Side-chain substitutions in a nanobody directed at a PqqD family chaperone

The starting design was a 122-residue nanobody modelled against a PqqD family peptide modification chaperone from Lachnospiraceae. It sat across a strand and the neighbouring helices of the target, touching them with all three complementarity-determining regions (CDRs) and part of its framework. All structures and effects on binding described here were computational judgements of a predicted interface, not measurements.

Target sequence: MKKTEGYIVKRLEDEYLVLPTGKRTEEVNEVISLSETAGFIYLHAEEAENIDELAQIVGKEYGIDSSEVYEDVKSVVKTLQDKRILL

Starting nanobody sequence: QVQLQESGGGLVQAGGSLRLSCAKSGRTSSVDAMGWFRQAPGKEREFVAAILFIGGKKNYADSVKGRFTILRDKGMNTAYLQMNSLEPEDTAVYYCAANSRASLDPDEFSFWGQGTQVTVSS

A model of the two together, with the target as the first chain:
Amino acid sequence: MKKTEGYIVKRLEDEYLVLPTGKRTEEVNEVISLSETAGFIYLHAEEAENIDELAQIVGKEYGIDSSEVYEDVKSVVKTLQDKRILL
Amino acid sequence: QVQLQESGGGLVQAGGSLRLSCAKSGRTSSVDAMGWFRQAPGKEREFVAAILFIGGKKNYADSVKGRFTILRDKGMNTAYLQMNSLEPEDTAVYYCAANSRASLDPDEFSFWGQGTQVTVSS
């Protein structure tokens, strides 16, 4: 999966801040704060071709079978896509 | 800026049931866990229950195990507290809480709602 261009990510303790850069700043005037879990998914999204692969990555990180987190990961991905930071 | 809004509080007779809801708003923020705390008059606020949005793991205070159930929705914006077999001692203001740390530890909740009154009469 691909990240939208024109953003940088900064880790602040338990949060991830997604900040617009360059020309993106002309369209976006807000900072998006991601939780630990949403930030993890965002940072690892390009390592996966689909939700199944991303759920395997998440399941391994949290010690949970990928089938048990599939719908949860799908929901996070949809939220990131709705925020237009993930394609 | 996570904003939390409770609903579903009210008056109920002992032995009855209520369902509380907590809705998260705030377009630019996400949370990993939601939970409930309560505060009775003259007492300290106490933990009731919490749930993780990823995986659905739950934590309950001993005083409510078997009577209360915490649930989450697919959209990761709402948690529910189903309260059964209510007792007068459950009377309190119930506060929704959330965190962004993927934690069920009561000490790690940092976002708070305004509270909703639950009153259990005998």
């Amino acid at each position: 999966m691909k990240k939208t261009e024109g953003y940088i990510v900064k880790r602040l303790e338990d949060e991830y801040l997604v900040l617009p850069t360059g020309k993106r700043t002309e369209e976006v005037n807000e900072v998006i704060s991601l939780s630990e879990t949403a930030g993890f998914i965002y940072l690892h999204a390009e390592e996966a071709e689909n939700i199944d692969e991303l759920a395997q990555i998440v399941g391994k990180e949290y010690g949970i079978d990928s089938s048990e987190v599939y719908e949860d990961v799908k929901s996070v991905v949809k939220t990131l896509q709705d925020k237009r930071i993930l394609l | 800026q996570v904003q939390l809004q409770e609903s579903g509080g009210g008056l109920v007779q002992a032995g009855g049931s209520l369902r509380l809801s907590c809705a998260k708003s705030g377009r630019t923020s996400s949370v990993d866990a939601m939970g409930w705390f309560r505060q009775a008059p003259g007492k300290e606020r106490e933990f009731v229950a919490a749930i993780l949005f990823i995986g659905g793991k739950k934590n309950y205070a001993d005083s409510v195990k078997g009577r209360f159930t915490i649930l989450r929705d697919k959209g990761m914006n709402t948690a529910y507290l189903q309260m059964n077999s209510l007792e007068p001692e459950d009377t309190a203001v119930y506060y929704c809480a959330a965190n962004s740390r993927a934690s069920l530890d009561p000490d790690e909740f940092s976002f708070w709602g305004q509270g909703t009154q639950v009153t259990v009469s005998s």

Residues are numbered sequentially along each chain, without an antibody numbering scheme. In CDR1, Thr28 and Ser30 formed backbone hydrogen bonds with target Ser33, while Asp32 met target Ser35, Glu36 and Thr37 at the start of a helix. Ile54 of CDR2 rested against target Thr37, Val69 and Asp72. From the framework, Arg72 formed a salt bridge with target Asp72, and Met76 lay along the same helix. In CDR3, Ser100 touched target Ser35 and Arg101 paired with target Asp14. Each variant was compared with its parent, the best design up to that point.

When Asp32Thr in CDR1 and Phe53His in CDR2 were introduced together, predicted binding became far looser. The variant could not be placed reliably on the target and was discarded. Phe53 had only grazed target Asp72, whereas Asp32 had hydrogen-bonded to target Ser35 and Thr37 and to the backbone of Glu36 and Thr37. A carboxylate suits the exposed amides at the start of a helix, so its removal was the likelier cause, although the two substitutions were not separated.

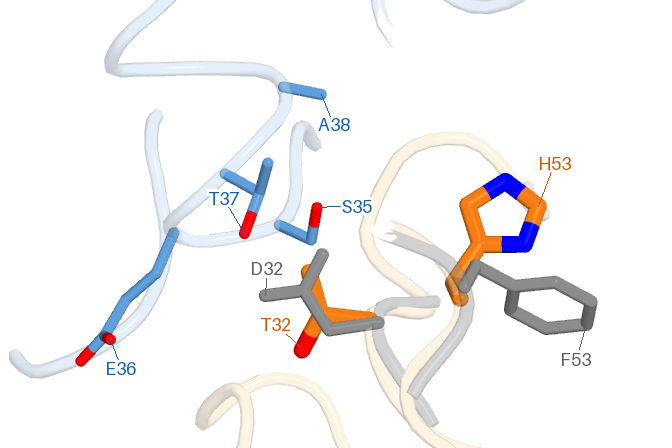
Asp32Thr and Phe53His laid onto the parent's pose, with old side chains in gray, new ones in orange and target Ser35, Glu36, Thr37 and Ala38 in blue. Only one of the repeated predictions is pictured each time, with dashes for its possible hydrogen bonds; the discussion ignores those that don't recur across predictions.

With Gly55Met in CDR2, the target was expected to be held about equally tightly. Methionine kept the backbone hydrogen bond to target Asp72 and reached Tyr62 and Ile64. CDR1 exchanged some contacts at the same time, and the added hydrophobic packing brought no net benefit, so the parent was retained.

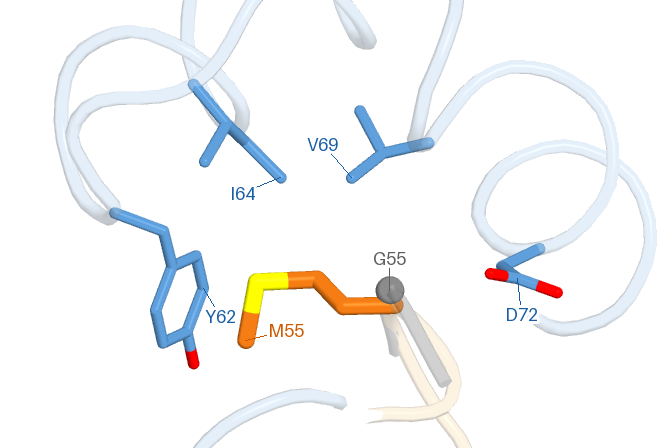
Gly55Met beside target Tyr62, Ile64, Val69 and Asp72.

The Arg101Lys variant was predicted to bind about as strongly as the parent and was not kept. Like arginine, the CDR3 lysine lay against target Asp14 and formed a salt bridge with it, suggesting that either long, positive side chain could serve.

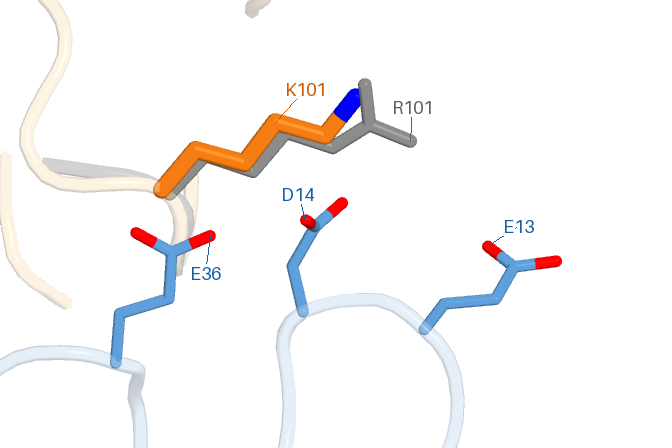
Arg101Lys near target Glu13, Asp14 and Glu36.

Introducing Ile54Thr in CDR2 loosened computed binding. Threonine still touched target Thr37, Val69 and Asp72 and added Tyr62, while CDR1 contacts shifted. A smaller side chain bearing a hydroxyl probably suited this partly hydrophobic patch less well, and isoleucine stayed.

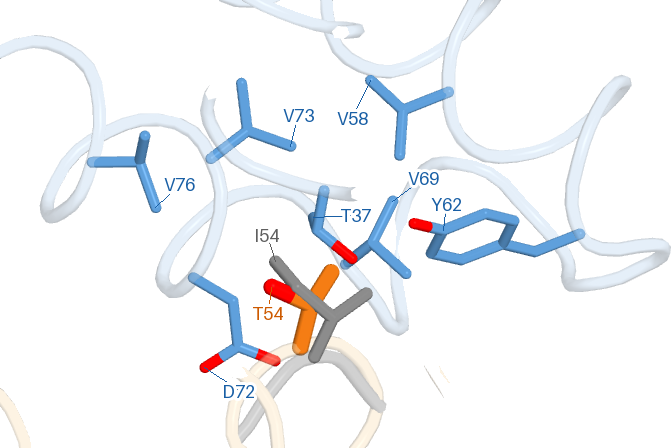
Ile54Thr among target residues including Thr37, Tyr62, Val69 and Asp72.

With Ser29Leu in CDR1 and Asn99Asp in CDR3, the target was predicted to be held more tightly, and this variant became the parent. Ser29 had scarcely reached target Ser33 and Lys83. Leucine settled among target Leu34, Ala38, Val76, Thr79 and Leu80, and its backbone hydrogen-bonded to Ser35, although binder Thr28 lost its bond to Ser33. Position 99 made no stable target contact as either residue. Covering a largely hydrophobic surface with leucine was thus a plausible source of the gain, but an indirect contribution from Asp99 could not be excluded.

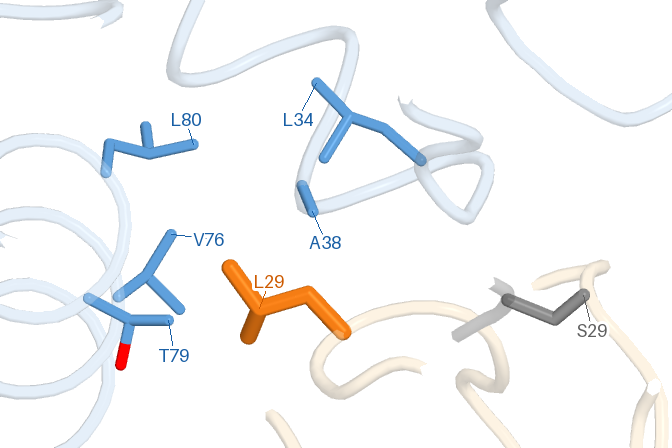
Ser29Leu, with the old binder laid onto the new pose, beside target Leu34, Ala38, Val76, Thr79 and Leu80.

The Asp107Arg variant was computed to bind about as strongly as this parent and was set aside. Neither residue at this CDR3 position engaged the target consistently, which probably explained why the charge reversal was tolerated.

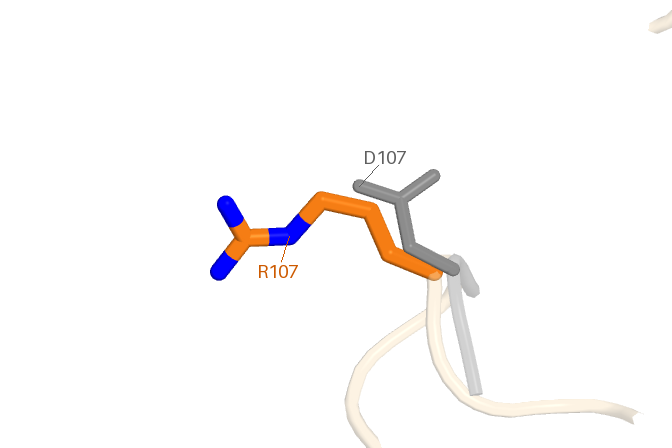
Asp107Arg, with no target residue near enough to be drawn.

When Ser100Tyr was introduced in CDR3, predicted binding held steady, and the parent stood. Tyrosine preserved the backbone bond to target Glu36 but exchanged serine's contact with Ser35 and hydrogen bond to the Asp14 backbone for packing against Asp14 and Glu15. Binder Arg101 lost its salt bridge to target Asp14, which may have cancelled any benefit from the ring.

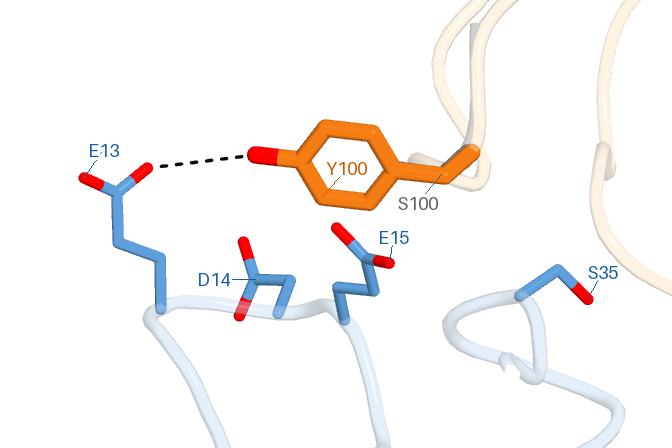
Ser100Tyr beside target Glu13, Asp14, Glu15 and Ser35.

With Leu29Gln and Arg101His together, the target was expected to be held more weakly. In CDR1, glutamine left the hydrophobic patch that leucine had occupied and hydrogen-bonded to target Ser33. In CDR3, histidine, which is mostly uncharged at neutral pH, still touched target Asp14 but formed no salt bridge. Either loss could have mattered, and neither substitution was carried forward.

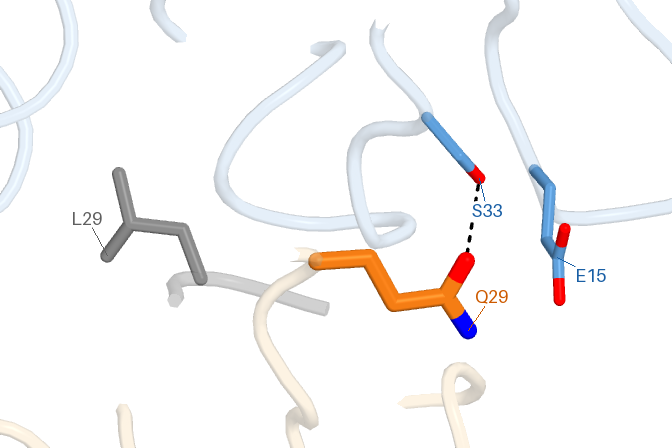
Leu29Gln, with the old binder laid onto the new pose, near target Glu15 and Ser33.

The Val31Asn variant, altered in CDR1, was predicted to bind less strongly and was dropped. Both residues only brushed target Ser35, but contacts moved elsewhere: binder Phe53 came against target Asp72 and Val76 as binder Met76 lost them. The effect therefore seemed indirect, perhaps arising through the shape of the loop.

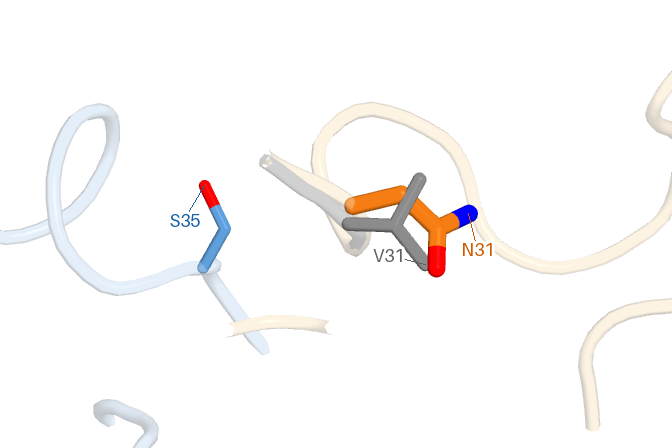
Val31Asn next to target Ser35.

Introducing Val31Leu at the same binder position also loosened modelled binding, so valine remained. Leucine likewise hardly met target Ser35, while binder Leu29 lost its backbone bonds to Ser35 and its contact with Ala38. Since a polar and a hydrophobic replacement both fared worse, the compact, beta-branched shape of valine may have helped to support CDR1.

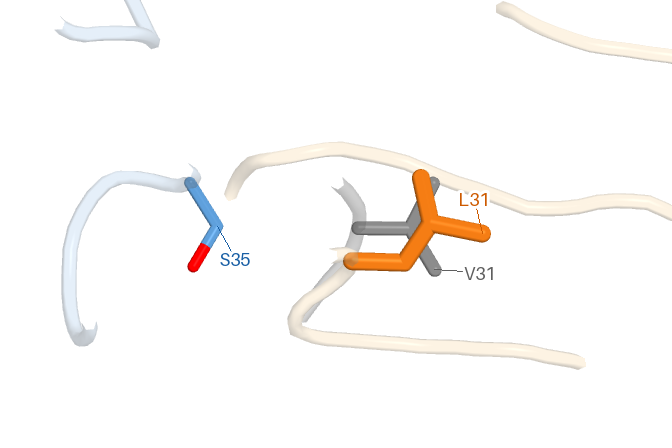
Val31Leu next to target Ser35.

With Ser100Leu in CDR3, the target was computed to be held more tightly, and the substitution was carried forward. Leucine lay against target Asp14, Glu15 and Ser35 and kept the backbone bond to Glu36. Even acidic side chains offer methylene groups for packing, and leucine apparently used these without giving up Ser35, as tyrosine had done. CDR1 also rearranged: Thr28 gained contacts with target Ser33 and Leu34, while Leu29 released target Ser35 and Ala38.

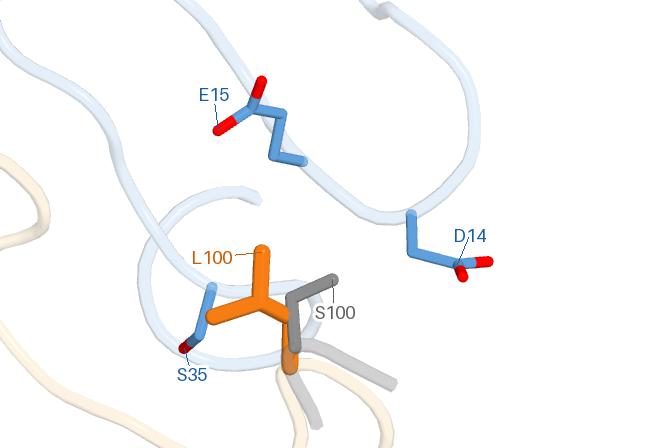
Ser100Leu beside target Asp14, Glu15 and Ser35.

The Phe53Tyr variant was predicted to bind about as strongly as the new parent and was not adopted. Where phenylalanine had made little contact, the CDR2 tyrosine hydrogen-bonded to target Ser75 and rested on Val76. Binder Met76 lost its hold on target Asp72 and Val76, so one set of contacts seemed simply to replace another.

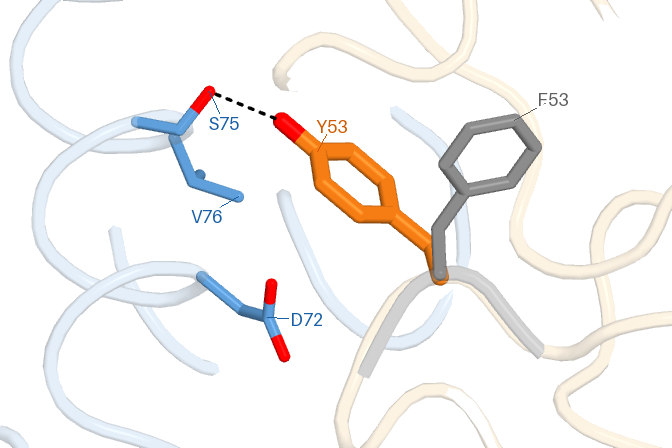
Phe53Tyr near target Asp72, Ser75 and Val76.

When Asp32Lys was introduced in CDR1, predicted binding became far looser, and the variant was rejected. No reliable bound arrangement emerged. Aspartate had accepted hydrogen bonds from target Ser35, Thr37 and the Thr37 backbone, a role that a long, positive lysine cannot fill. Although nearby target Glu36 might seem to invite a positive charge, this single substitution suggested that the fit of aspartate mattered much more than relief of that repulsion.

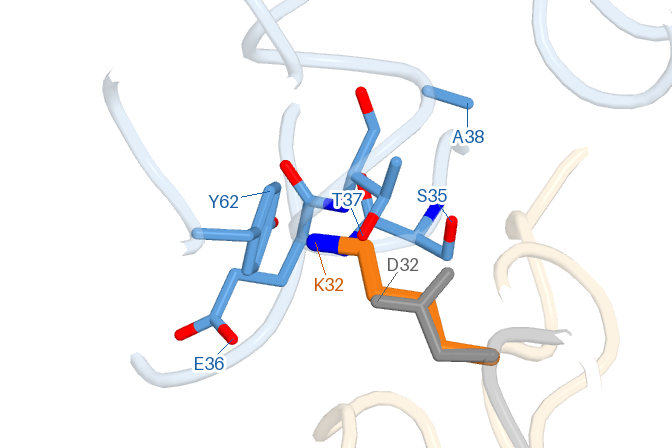
Asp32Lys laid onto the parent's pose, with target Ser35, Glu36, Thr37, Ala38 and Tyr62.

With Arg27Ser in CDR1 and Leu100Asp in CDR3, the target was expected to be held more weakly, and the parent was kept. Position 27 was marginal to the interface before and after. Asp100 retained the backbone bond to target Glu36 but no longer packed against Glu15, and it placed a negative charge beside both Asp14 and Glu15. Repulsion was a reasonable explanation, though the paired substitution and a shift in CDR1 left it unproven.

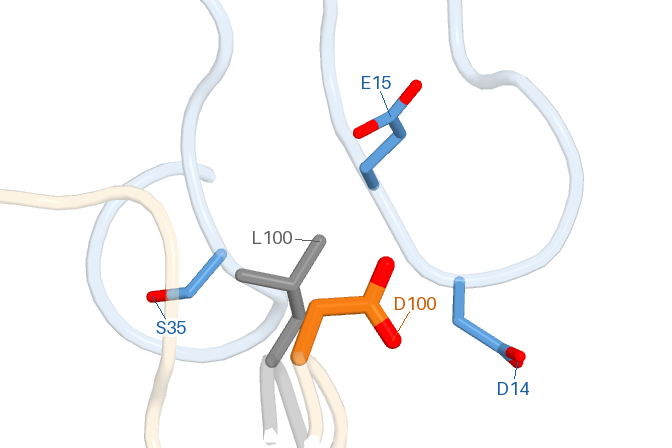
Leu100Asp beside target Asp14, Glu15 and Ser35.

The Ala102Tyr variant was predicted to bind more strongly and became the parent. Alanine at this CDR3 position had hardly reached target Glu36, Thr37 and Tyr62. Tyrosine packed against Thr37 and Tyr62, and its backbone hydrogen-bonded to Glu36. The aromatic ring probably filled space that a methyl group had left open.

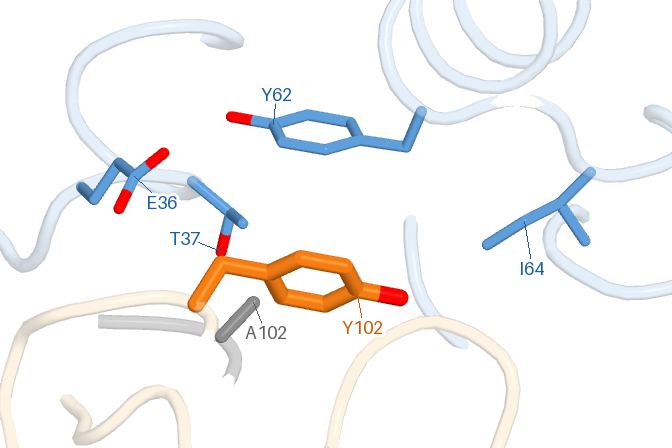
Ala102Tyr among target Glu36, Thr37, Tyr62 and Ile64.

Introducing Arg27Gln and Thr28Asp in CDR1 left computed binding steady, and neither was kept. Gln27 hydrogen-bonded to the backbone of target Val31 and Ser33, residues that arginine had only skimmed, while Asp28 gave up threonine's bond to Ser33 and lay against target Thr79. Binder Leu29 moved back towards target Ser35 and Ala38. The loop appeared to have alternative arrangements of similar merit.

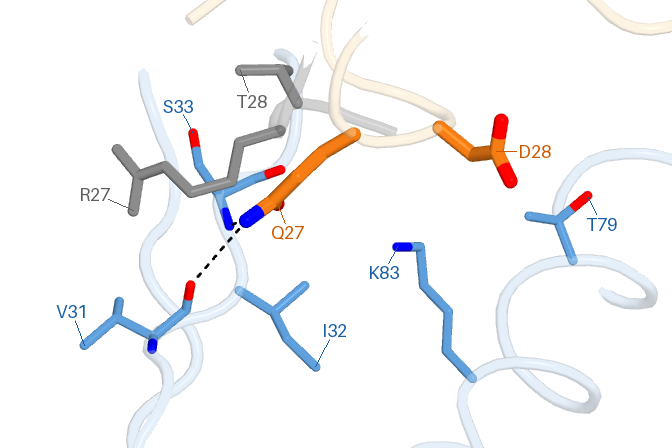
Arg27Gln and Thr28Asp, with the old binder laid onto the new pose, near target Val31, Ser33, Thr79 and Lys83.

With Arg27Tyr, the target was predicted to be held about equally tightly, leaving the parent in place. The ring made fuller contact with target Val31 and Ser33 than arginine had, while binder Leu29 lost touch with target Ile32. Extra packing at this edge of CDR1 seemed to offer little.

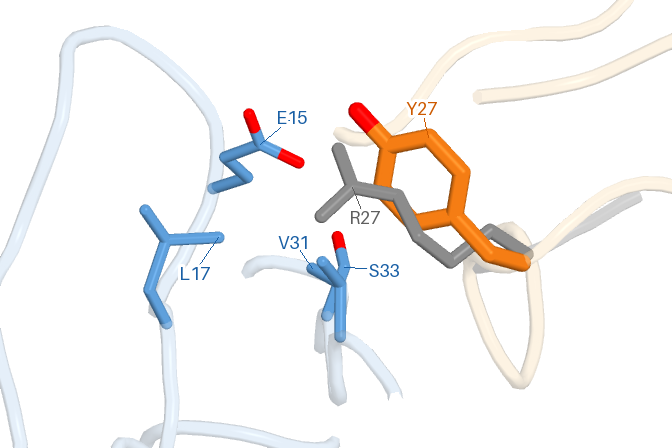
Arg27Tyr near target Glu15, Leu17, Val31 and Ser33.

The variant carrying Leu29Gln alone was modelled as binding about as strongly as the parent and was not taken forward. By now the CDR1 leucine lay against target Ile32, Leu34, Thr79 and Lys83, with a backbone bond to Ser33. Glutamine preserved all of this except the Thr79 contact, and binder Ser30 gained a hydrogen bond to target Ser35. The earlier setback with Leu29Gln and Arg101His may therefore have reflected the histidine, or the more hydrophobic surroundings of position 29 in that parent.

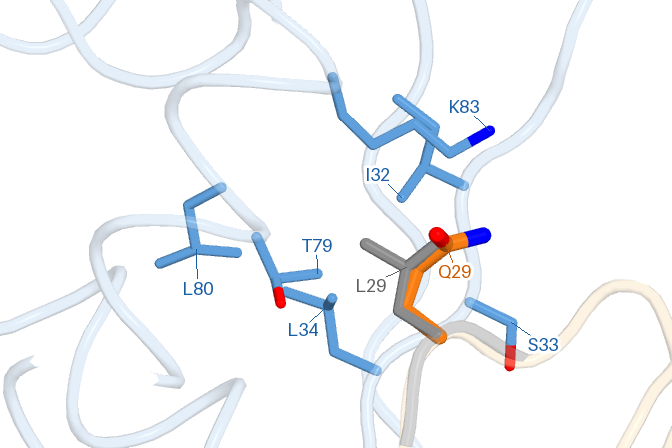
Leu29Gln among target Ile32, Ser33, Leu34, Thr79, Leu80 and Lys83.

When Arg27Ile and Ser30Tyr were introduced in CDR1, predicted binding loosened, and the parent was retained. Ile27 remained peripheral. Unlike the lightly engaged serine, Tyr30 packed against target Ala38, Val76 and Thr79 and hydrogen-bonded to Thr79. However, binder Leu29, Lys74 and Met76 lost contacts with target Thr79, Ser75 and Asp72, respectively. The bulky ring may have displaced them, although its effect was not isolated.

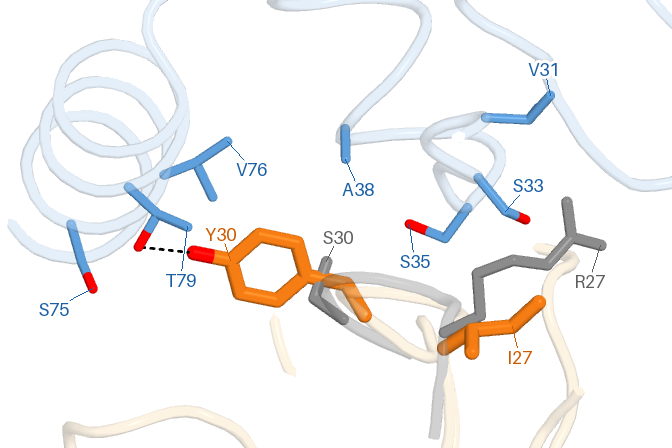
Arg27Ile and Ser30Tyr near target residues including Val31, Ser33, Ala38, Val76 and Thr79.

The best design overall carried Ser29Leu, Asn99Asp, Ser100Leu and Ala102Tyr. Its interface was modelled with confidence, and its predicted binding was far better than that of the starting nanobody.

Final nanobody sequence: QVQLQESGGGLVQAGGSLRLSCAKSGRTLSVDAMGWFRQAPGKEREFVAAILFIGGKKNYADSVKGRFTILRDKGMNTAYLQMNSLEPEDTAVYYCAADLRYSLDPDEFSFWGQGTQVTVSS

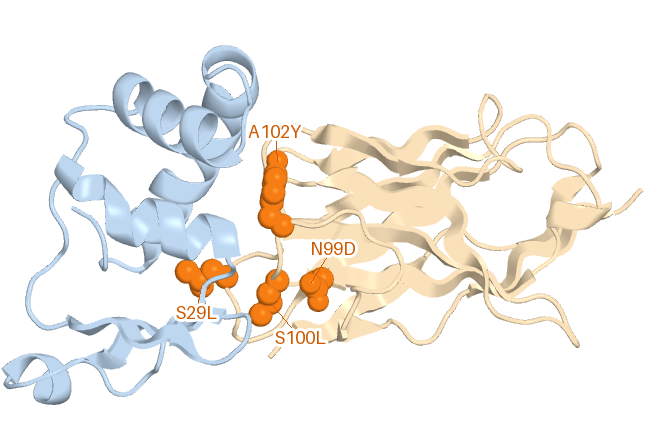
The final complex, with the target in pale blue, the binder in pale orange and side chains that differ from the start as orange spheres.

Taken together, the predictions favored a binder with aspartate at position 32, accepting hydrogen bonds from target Ser35 and Thr37. Around it they favored hydrophobic packing: isoleucine at 54 against target Thr37 and Val69, leucine at 100 across Asp14, Glu15 and Ser35, and tyrosine at 102 against Thr37 and Tyr62. Arginine or lysine at 101 suited target Asp14, and valine was preferred at binder position 31 despite its scant contact. Leucine at 29 suited the surface around target Leu34, though glutamine served as well in the final background. Framework Arg72, Lys74 and Met76 lined the target helix bearing Asp72 but were never varied.

The predictions argued most strongly against replacing binder Asp32, and also against threonine at 54 and asparagine or leucine at 31. With less certainty, because the evidence came from paired substitutions, they disfavored a negative charge at 100 and a bulky ring at 30. Added contacts at binder positions 27, 53 and 55 brought no predicted gain, and in each case came with the loss of contacts elsewhere.